The target was the transcription regulator AsnC/Lrp ligand binding domain-containing protein from Burkholderiales.

Target sequence, possibly a single domain: MITPNKFISFDQSVLAKLPALQIDKKTIGIHDLYMTVSGEFENIDEFIYALDVLYILNEVNVDFDLRTVTYVD

Starting nanobody, numbered sequentially along the chain: EVQLVESGGGLVQPGGSLTLSCAASGFTFSSNGMAWYRQAPGKKRELVAGITDGGSTEYMDSVKGRFTISRDNAKNSVYLQMNSLRAEDTAVYYCARAHYLDSTGEFVVRSWGQGTLVTVSS

Predicted starting complex, target first:
Amino acid sequence: MITPNKFISFDQSVLAKLPALQIDKKTIGIHDLYMTVSGEFENIDEFIYALDVLYILNEVNVDFDLRTVTYVD
Amino acid sequence: EVQLVESGGGLVQPGGSLTLSCAASGFTFSSNGMAWYRQAPGKKRELVAGITDGGSTEYMDSVKGRFTISRDNAKNSVYLQMNSLRAEDTAVYYCARAHYLDSTGEFVVRSWGQGTLVTVSS
Repeated sequence: MITPNKFISFDQSVLAKLPALQIDKKTIGIHDLYMTVSGEFENIDEFIYALDVLYILNEVNVDFDLRTVTYVD
Repeated sequence: EVQLVESGGGLVQPGGSLTLSCAASGFTFSSNGMAWYRQAPGKKRELVAGITDGGSTEYMDSVKGRFTISRDNAKNSVYLQMNSLRAEDTAVYYCARAHYLDSTGEFVVRSWGQGTLVTVSS
């Protein structure tokens, strides 16, 4: 459950955390990425939302069969 | 913004010693793992030594017993003490913010420094 402060929406608080998803690896498992960056997020739901934002913005590709994230150059 | 600034590189004779330092900023240093990588000309970048936020250390085989990684959380700094240097240790050494993944046994690098050159030559 994400509890943003009363003047900042959930979407805006997550957008500020997008840089935390950057790593120096072309492809990584979704679980391994979470374990690497989980300290930056309140919970897994916030992490998934942030990852989805990157996917919508074409910053990452997600392979749902392999459960991997690949960073777009 | 994350910054990693290496210092201490230079020219040294075989058998000599150097201490590399890396000053970190822009993240909570004490809750992050750190590592030293190196890249020799024509070679890919390789892990030299890593240290977790809990202080556990790992070393590549060729440097075990010669190199020691350490951290000082009060100074937001990580160090690499290099003893008994050999010509094959010549490389650009990079400080890295890196997380150790138990699942893979690997460090995943989150940020790189700019590097400091170490030359071991007679």

All structures and binding changes described here were predicted by computation, not observed in experiments.

## Trial 1: His99 and Arg110

His99→Arg and Arg110→Met, both in the binder's CDR3 loop, together came out far behind the starting design in the prediction. His99 had rested against target Met35 and Thr36 and hydrogen-bonded to the Met35 backbone. Arg110 had formed a salt bridge with target Glu40, hydrogen-bonded to the Ala20 backbone and lain along Thr36 and Val37. The variant could not be placed reliably on the target. Methionine lacks arginine's charge and hydrogen-bond donors, but either substitution could have caused the loss.

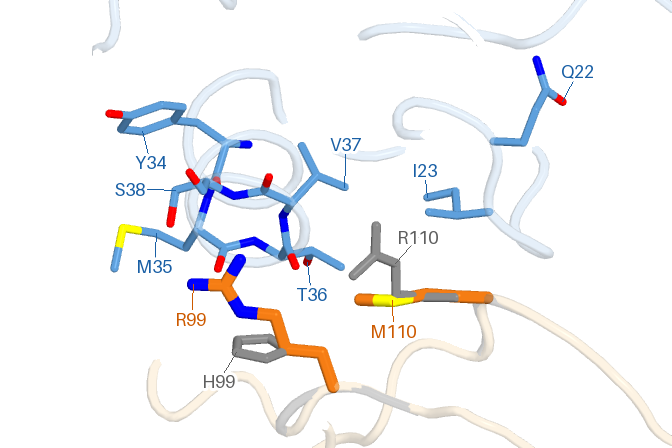
His99→Arg and Arg110→Met overlaid on the earlier pose, with old side chains gray, new ones orange and target residues, including Met35, Thr36 and Val37, blue. Only one of the repeated predictions is pictured each time, with dashes for its possible hydrogen bonds; the text follows the consensus of the predictions, so the two can differ.

## Trial 2: His99

On its own, His99→Trp was predicted to diminish binding sharply. No dependable pose emerged to show what replaced histidine's contacts with target Met35 and Thr36. The larger ring may have been unable to sit against that helix while keeping the backbone hydrogen bond.

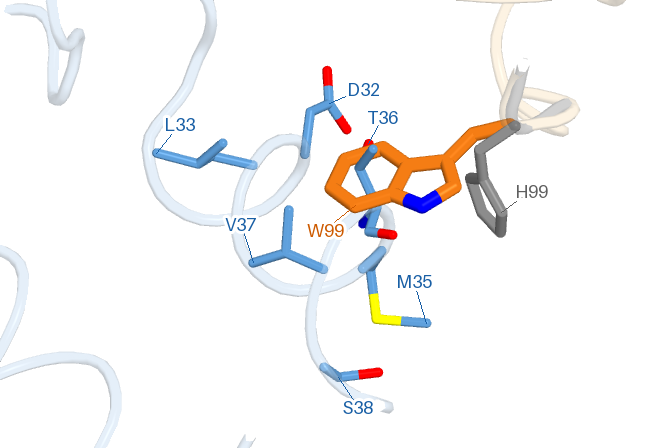
His99→Trp overlaid on the earlier pose, near target Asp32, Met35 and Thr36.

## Trial 3: Glu106

The CDR3 substitution Glu106→Asp came out behind in the prediction. Glu106 had only grazed target Lys25, and the variant's placement was uncertain. Aspartate keeps the negative charge but is one carbon shorter, so it may have held that charge too far from the lysine.

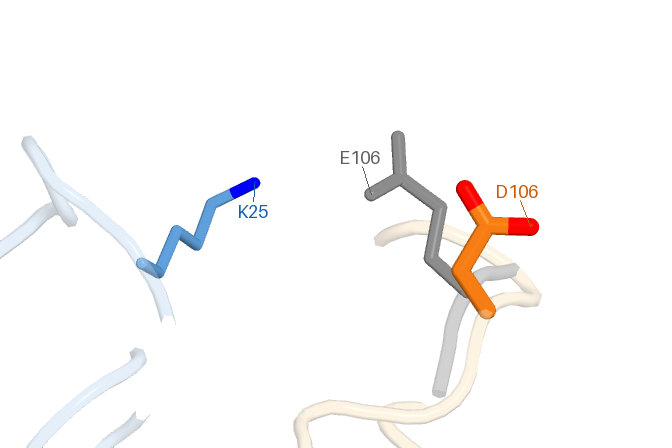
Glu106→Asp beside target Lys25.

## Trial 4: Arg110

With Arg110→Ile, the binder fell far behind the running best in the prediction and had no reliable pose. Isoleucine might offer hydrophobic contact to target Thr36 and Val37, but its side chain can neither pair with Glu40 nor donate a hydrogen bond to the Ala20 backbone. Those polar contacts were probably much of arginine's value.

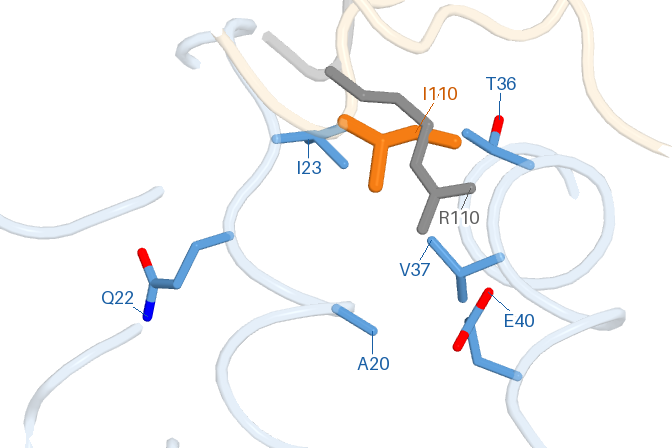
Arg110→Ile among target Ala20, Thr36, Val37 and Glu40.

## Trial 5: Leu101 and Arg110

Leu101→Asn and Arg110→Lys, combined in CDR3, were predicted to diminish binding greatly. Leu101 had leaned on target Asp32, and the new contacts could not be established. Lysine retains a charge suited to target Glu40 but lacks the broad, flat group that lets arginine bond to several partners, while asparagine gives up leucine's nonpolar surface. The two effects could not be separated.

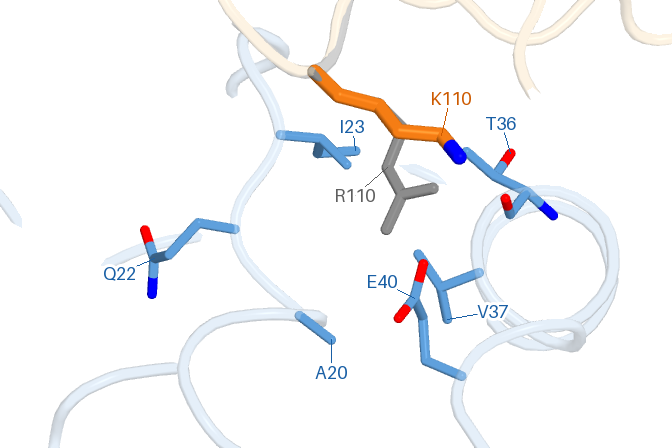
Arg110→Lys overlaid on the earlier pose, with target Ala20, Thr36, Val37 and Glu40.

## Trial 6: Thr104

Thr104→Lys, in CDR3, came out far behind in the prediction. The threonine had made only glancing contact with target Asp32, and the variant had no trustworthy pose, so the contacts did not explain a loss this large. Putting a positive charge near an acidic residue was evidently not enough to help.

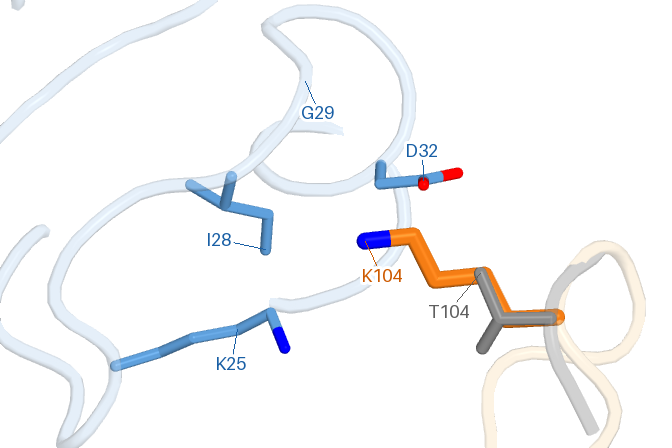
Thr104→Lys overlaid on the earlier pose, near target Lys25, Ile28 and Asp32.

## Trial 7: Ser103

The prediction put Ser103→Lys, also in CDR3, far behind the running best. Serine had hydrogen-bonded to target Asp32. Lysine could in principle form a salt bridge there, but no convincing complex was modelled. Its long, flexible chain may have carried the amine past the spot where Asp32 accepted a hydrogen bond.

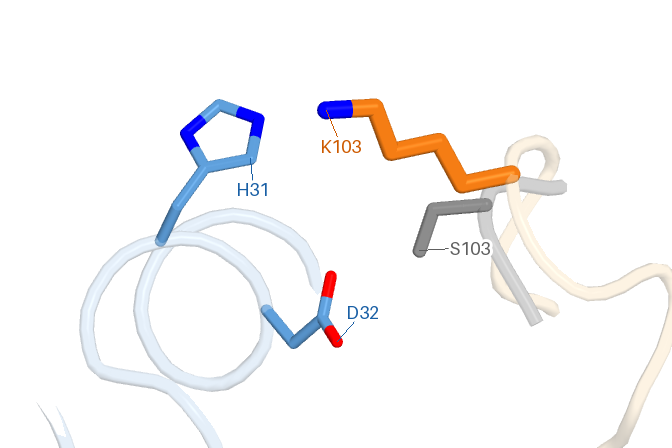
Ser103→Lys overlaid on the earlier pose, beside target His31 and Asp32.

## Trial 8: Arg110

Arg110→Asn was predicted to diminish binding severely, leaving the starting design as the running best. The variant's contacts were unresolved. Asparagine can donate hydrogen bonds, but it is neutral and much shorter, so it probably could not span the target's Ala20 backbone and Glu40 as arginine had.

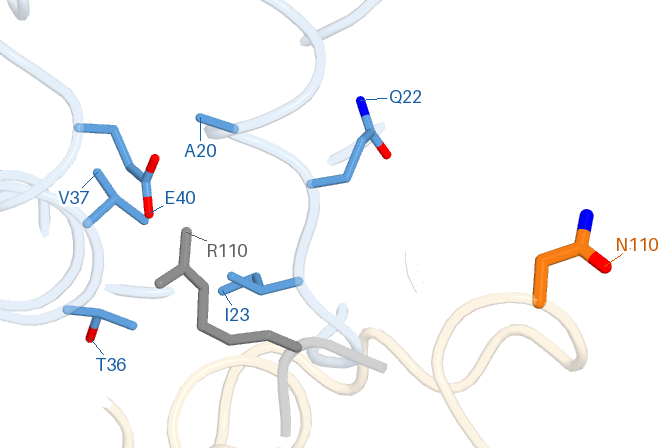
Arg110→Asn overlaid on the earlier pose, among target Ala20, Thr36, Val37 and Glu40.

## Trial 9: Phe107

Phe107→Trp, in CDR3, came out ahead in the prediction and was carried forward in the new running best. Neither ring made a consistent contact with the target, so direct contacts did not explain the gain. Tryptophan may have supported the loop's binding shape, though that remained conjecture.

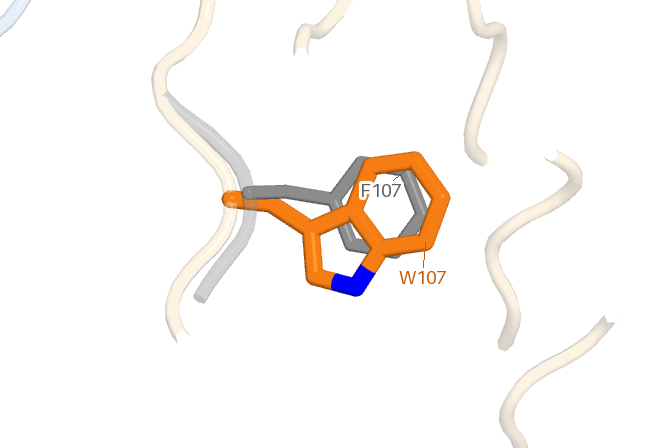
Phe107→Trp, with no target residue near enough to be drawn.

## Trial 10: Arg97

At the base of CDR3, Arg97→Lys was predicted to diminish binding greatly relative to the new running best. Arg97 had formed a salt bridge with target Glu40, whereas lysine scarcely reached that residue. Since the charge was unchanged, the loss suggested that this pairing depended on arginine's length and hydrogen-bonding geometry.

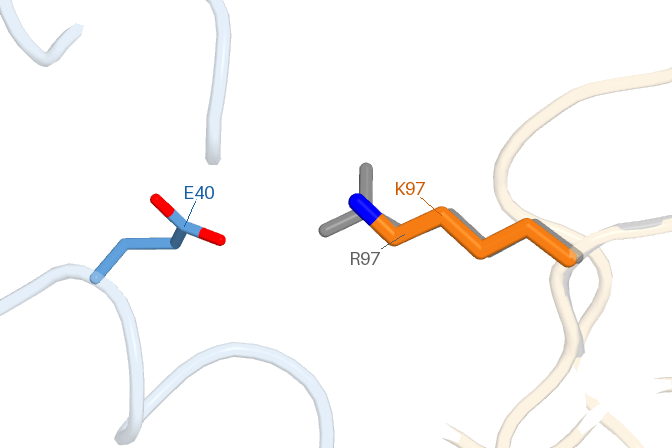
Arg97→Lys beside target Glu40.

## Trial 11: Arg110

Arg110→Ser left the design far behind in the prediction. In the running best, Arg110 hydrogen-bonded to the backbones of both target Ala20 and Thr36, while still packing against Thr36 and Val37 and pairing with Glu40. The serine variant could not be positioned with confidence. A small, neutral hydroxyl probably left most of those partners unserved.

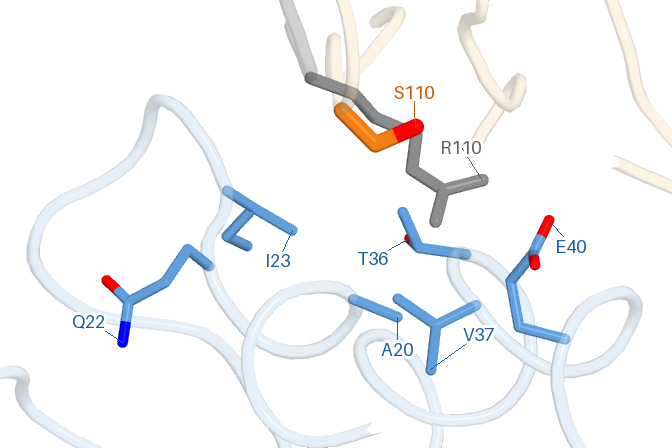
Arg110→Ser among target Ala20, Thr36, Val37 and Glu40.

## Trial 12: Thr52 and Arg110

Pairing Thr52→Asp in CDR2 with Arg110→Ile was predicted to diminish binding sharply. Thr52 had no lasting contact with the target, and the variant yielded no reliable pose. Arg110→Ile had already been very costly alone, so losing arginine's contacts could account for the result, and little was learned about position 52.

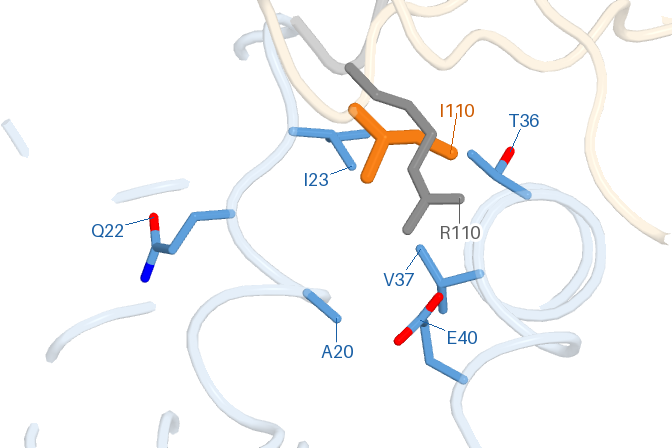
Arg110→Ile with target Ala20, Thr36, Val37 and Glu40 around it.

## Trial 13: Ser103

Ser103→Thr was predicted to boost binding, and it joined Trp107 in the running best. Both serine and threonine hydrogen-bonded to target Asp32, so no new contact accounted for the gain. Threonine's extra methyl group may have restricted the side chain and held the hydroxyl in a useful orientation.

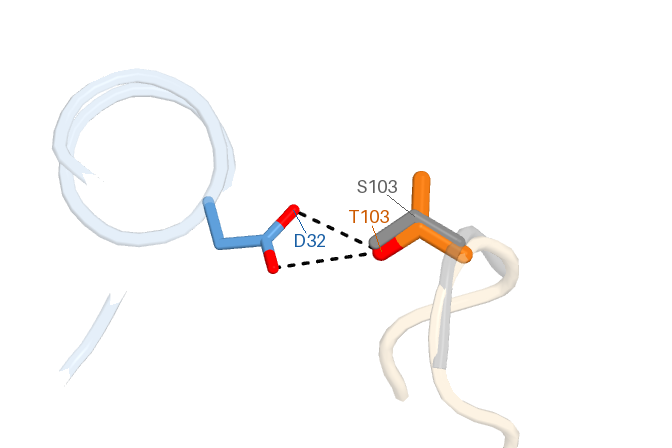
Ser103→Thr beside target Asp32.

## Trial 14: Val108 and Arg110

Together, the CDR3 substitutions Val108→Gln and Arg110→Ser came out far behind in the prediction. Val108 had nestled against target Ile23, Ile28 and Thr36, a largely nonpolar patch that a polar amide would be expected to suit poorly. However, the variant's pose was uncertain and Arg110→Ser alone had caused a large loss, so glutamine's own effect was unknown.

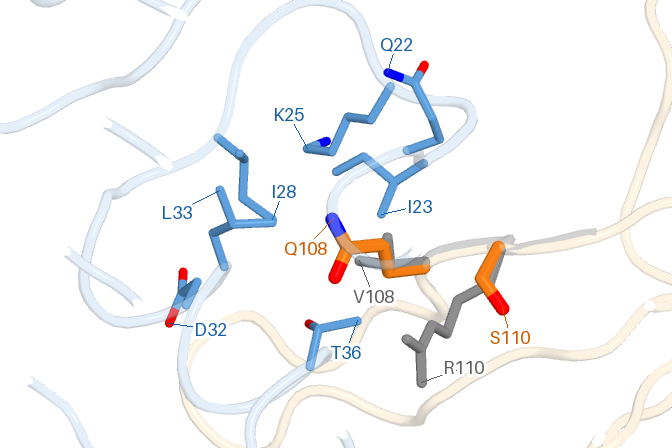
Val108→Gln and Arg110→Ser overlaid on the earlier pose, near target Ile23, Ile28 and Thr36.

## Trial 15: His99

His99→Pro was predicted to diminish binding by a wide margin. In the running best, histidine lay against target Met35 and Thr36; with proline, no dependable arrangement was found. Proline removes the aromatic ring and constrains the backbone, so it may have both lost that packing and distorted CDR3.

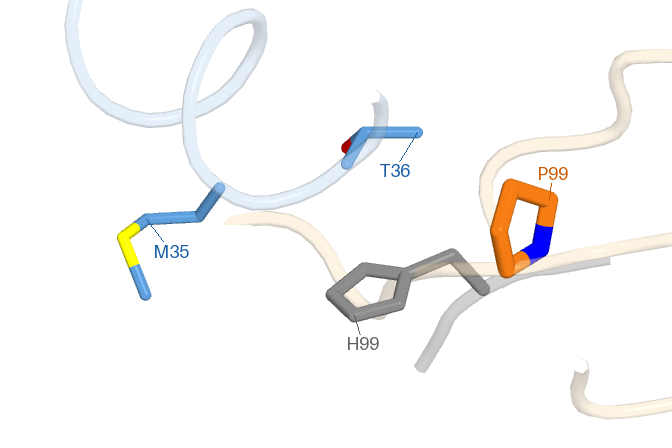
His99→Pro overlaid on the earlier pose, beside target Met35 and Thr36.

## Trial 16: His99 and Thr103

The prediction placed His99→Trp with Thr103→His far behind the running best. The substitutions altered the residues that packed against target Met35 and Thr36 and hydrogen-bonded to Asp32, and the new contacts could not be resolved. His99→Trp had been very damaging alone and could explain the loss, which left the effect of His103 open.

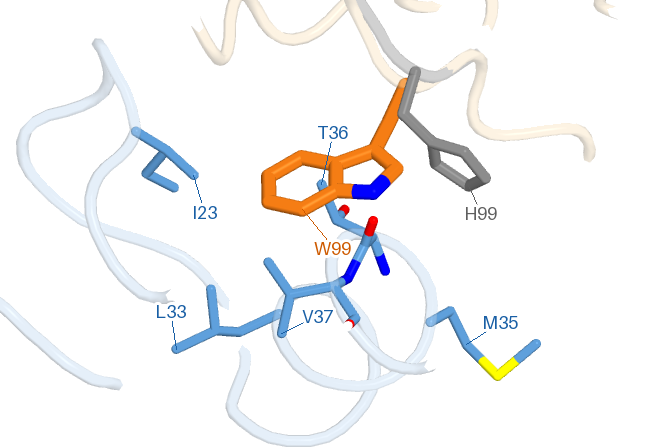
His99→Trp overlaid on the earlier pose, near target Met35, Thr36 and Val37.

## Trial 17: Trp107 and Arg110

Trp107→Phe combined with Arg110→Ile was predicted to diminish binding greatly. Trp107 had made no persistent target contact, whereas Arg110 had engaged target Ala20, Thr36, Val37 and Glu40. The variant had no reliable pose. It undid an earlier gain and repeated an earlier large loss, so both substitutions probably contributed.

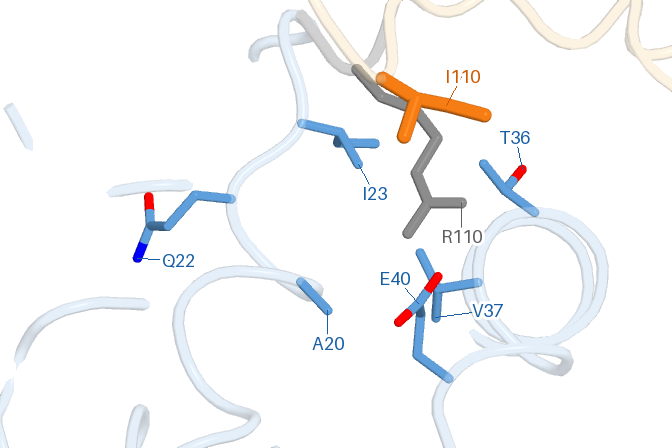
Arg110→Ile near target Ala20, Thr36, Val37 and Glu40.

## Trial 18: Asp102 and Thr103

Asp102→Glu and Thr103→His, neighbours in CDR3, came out ahead in the prediction, and both entered the running best. Neither acid at position 102 touched the target consistently. His103 kept the hydrogen bond to target Asp32 and also packed against that residue. A ring that can both bond and pack offered a plausible explanation, but neither substitution was tried alone, so the gain belonged to the pair.

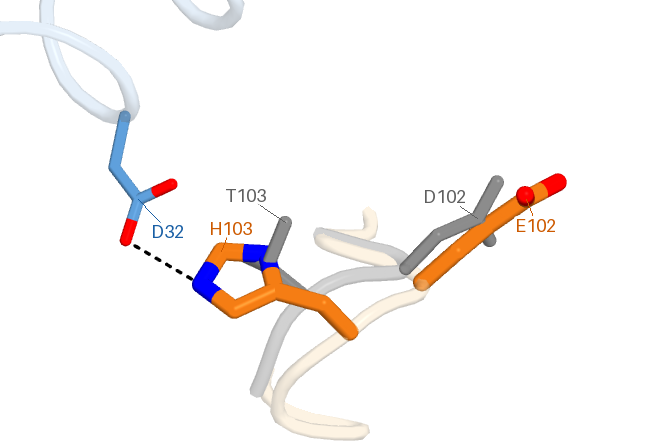
Asp102→Glu and Thr103→His with target Asp32.

## Trial 19: Leu101

Leu101→Lys fell far behind the running best in the prediction and was not kept. Leucine had rested on target Asp32, and the lysine variant could not be placed reliably. As at binder positions 103 and 104, a lysine near this aspartate did not help. Leucine's compact, nonpolar shape may have mattered more than an opposite charge.

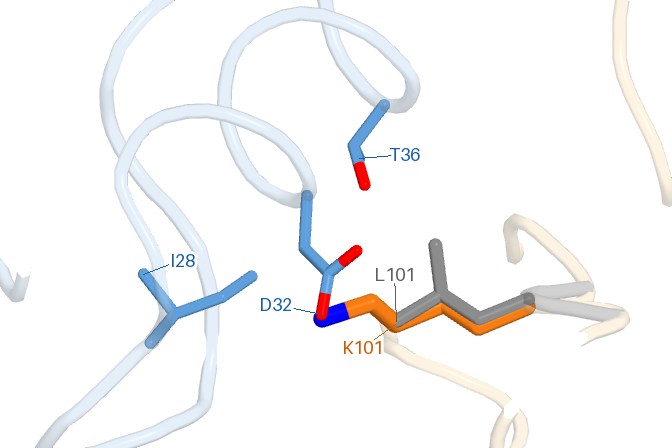
Leu101→Lys overlaid on the earlier pose, near target Ile28, Asp32 and Thr36.

## The overall best design

The best design came from trial 18 and carried Asp102→Glu, Ser103→His (by way of threonine) and Phe107→Trp. It came out far ahead of the starting nanobody in the prediction, with a confidently modelled interface.

Final sequence: EVQLVESGGGLVQPGGSLTLSCAASGFTFSSNGMAWYRQAPGKKRELVAGITDGGSTEYMDSVKGRFTISRDNAKNSVYLQMNSLRAEDTAVYYCARAHYLEHTGEWVVRSWGQGTLVTVSS

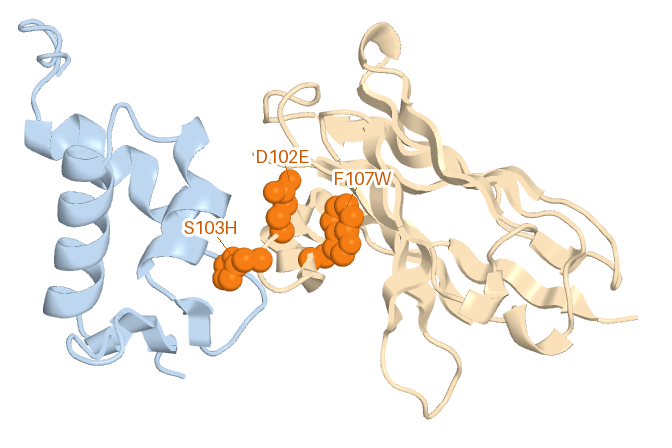
The whole final complex, with the target pale blue, the binder pale orange and the side chains that differ from the start as orange spheres.

## What this target wants from a binder

The predictions favored an interface carried by CDR3, with arginines at binder positions 97 and 110 both pairing with target Glu40. Arg110 also bonded to the target's Ala20 and Thr36 backbones and packed against Thr36 and Val37, and every variant lacking it fell far behind. Histidine was favored at binder position 99, against target Met35 and Thr36. Around target Asp32, the preference was for leucine at 101 and a hydrogen-bonding side chain at 103, either threonine or, better still, histidine together with Glu102. Tryptophan was favored at 107 despite having no steady contact.

The final model also placed binder Val108 against target Ile23, Ile28 and Thr36, and binder Glu106 in a salt bridge with target Lys25. Target Asp24 made a backbone-to-backbone hydrogen bond with binder Val109 and another hydrogen bond with framework Trp112, although neither binder residue was varied.

The predictions argued against replacing either arginine, even with lysine at 97, against tryptophan or proline at 99, and against shortening Glu106. They also disfavored lysine at 101, 103 or 104, which suggested that on this surface a complementary charge was useful only when reach and shape fitted as well.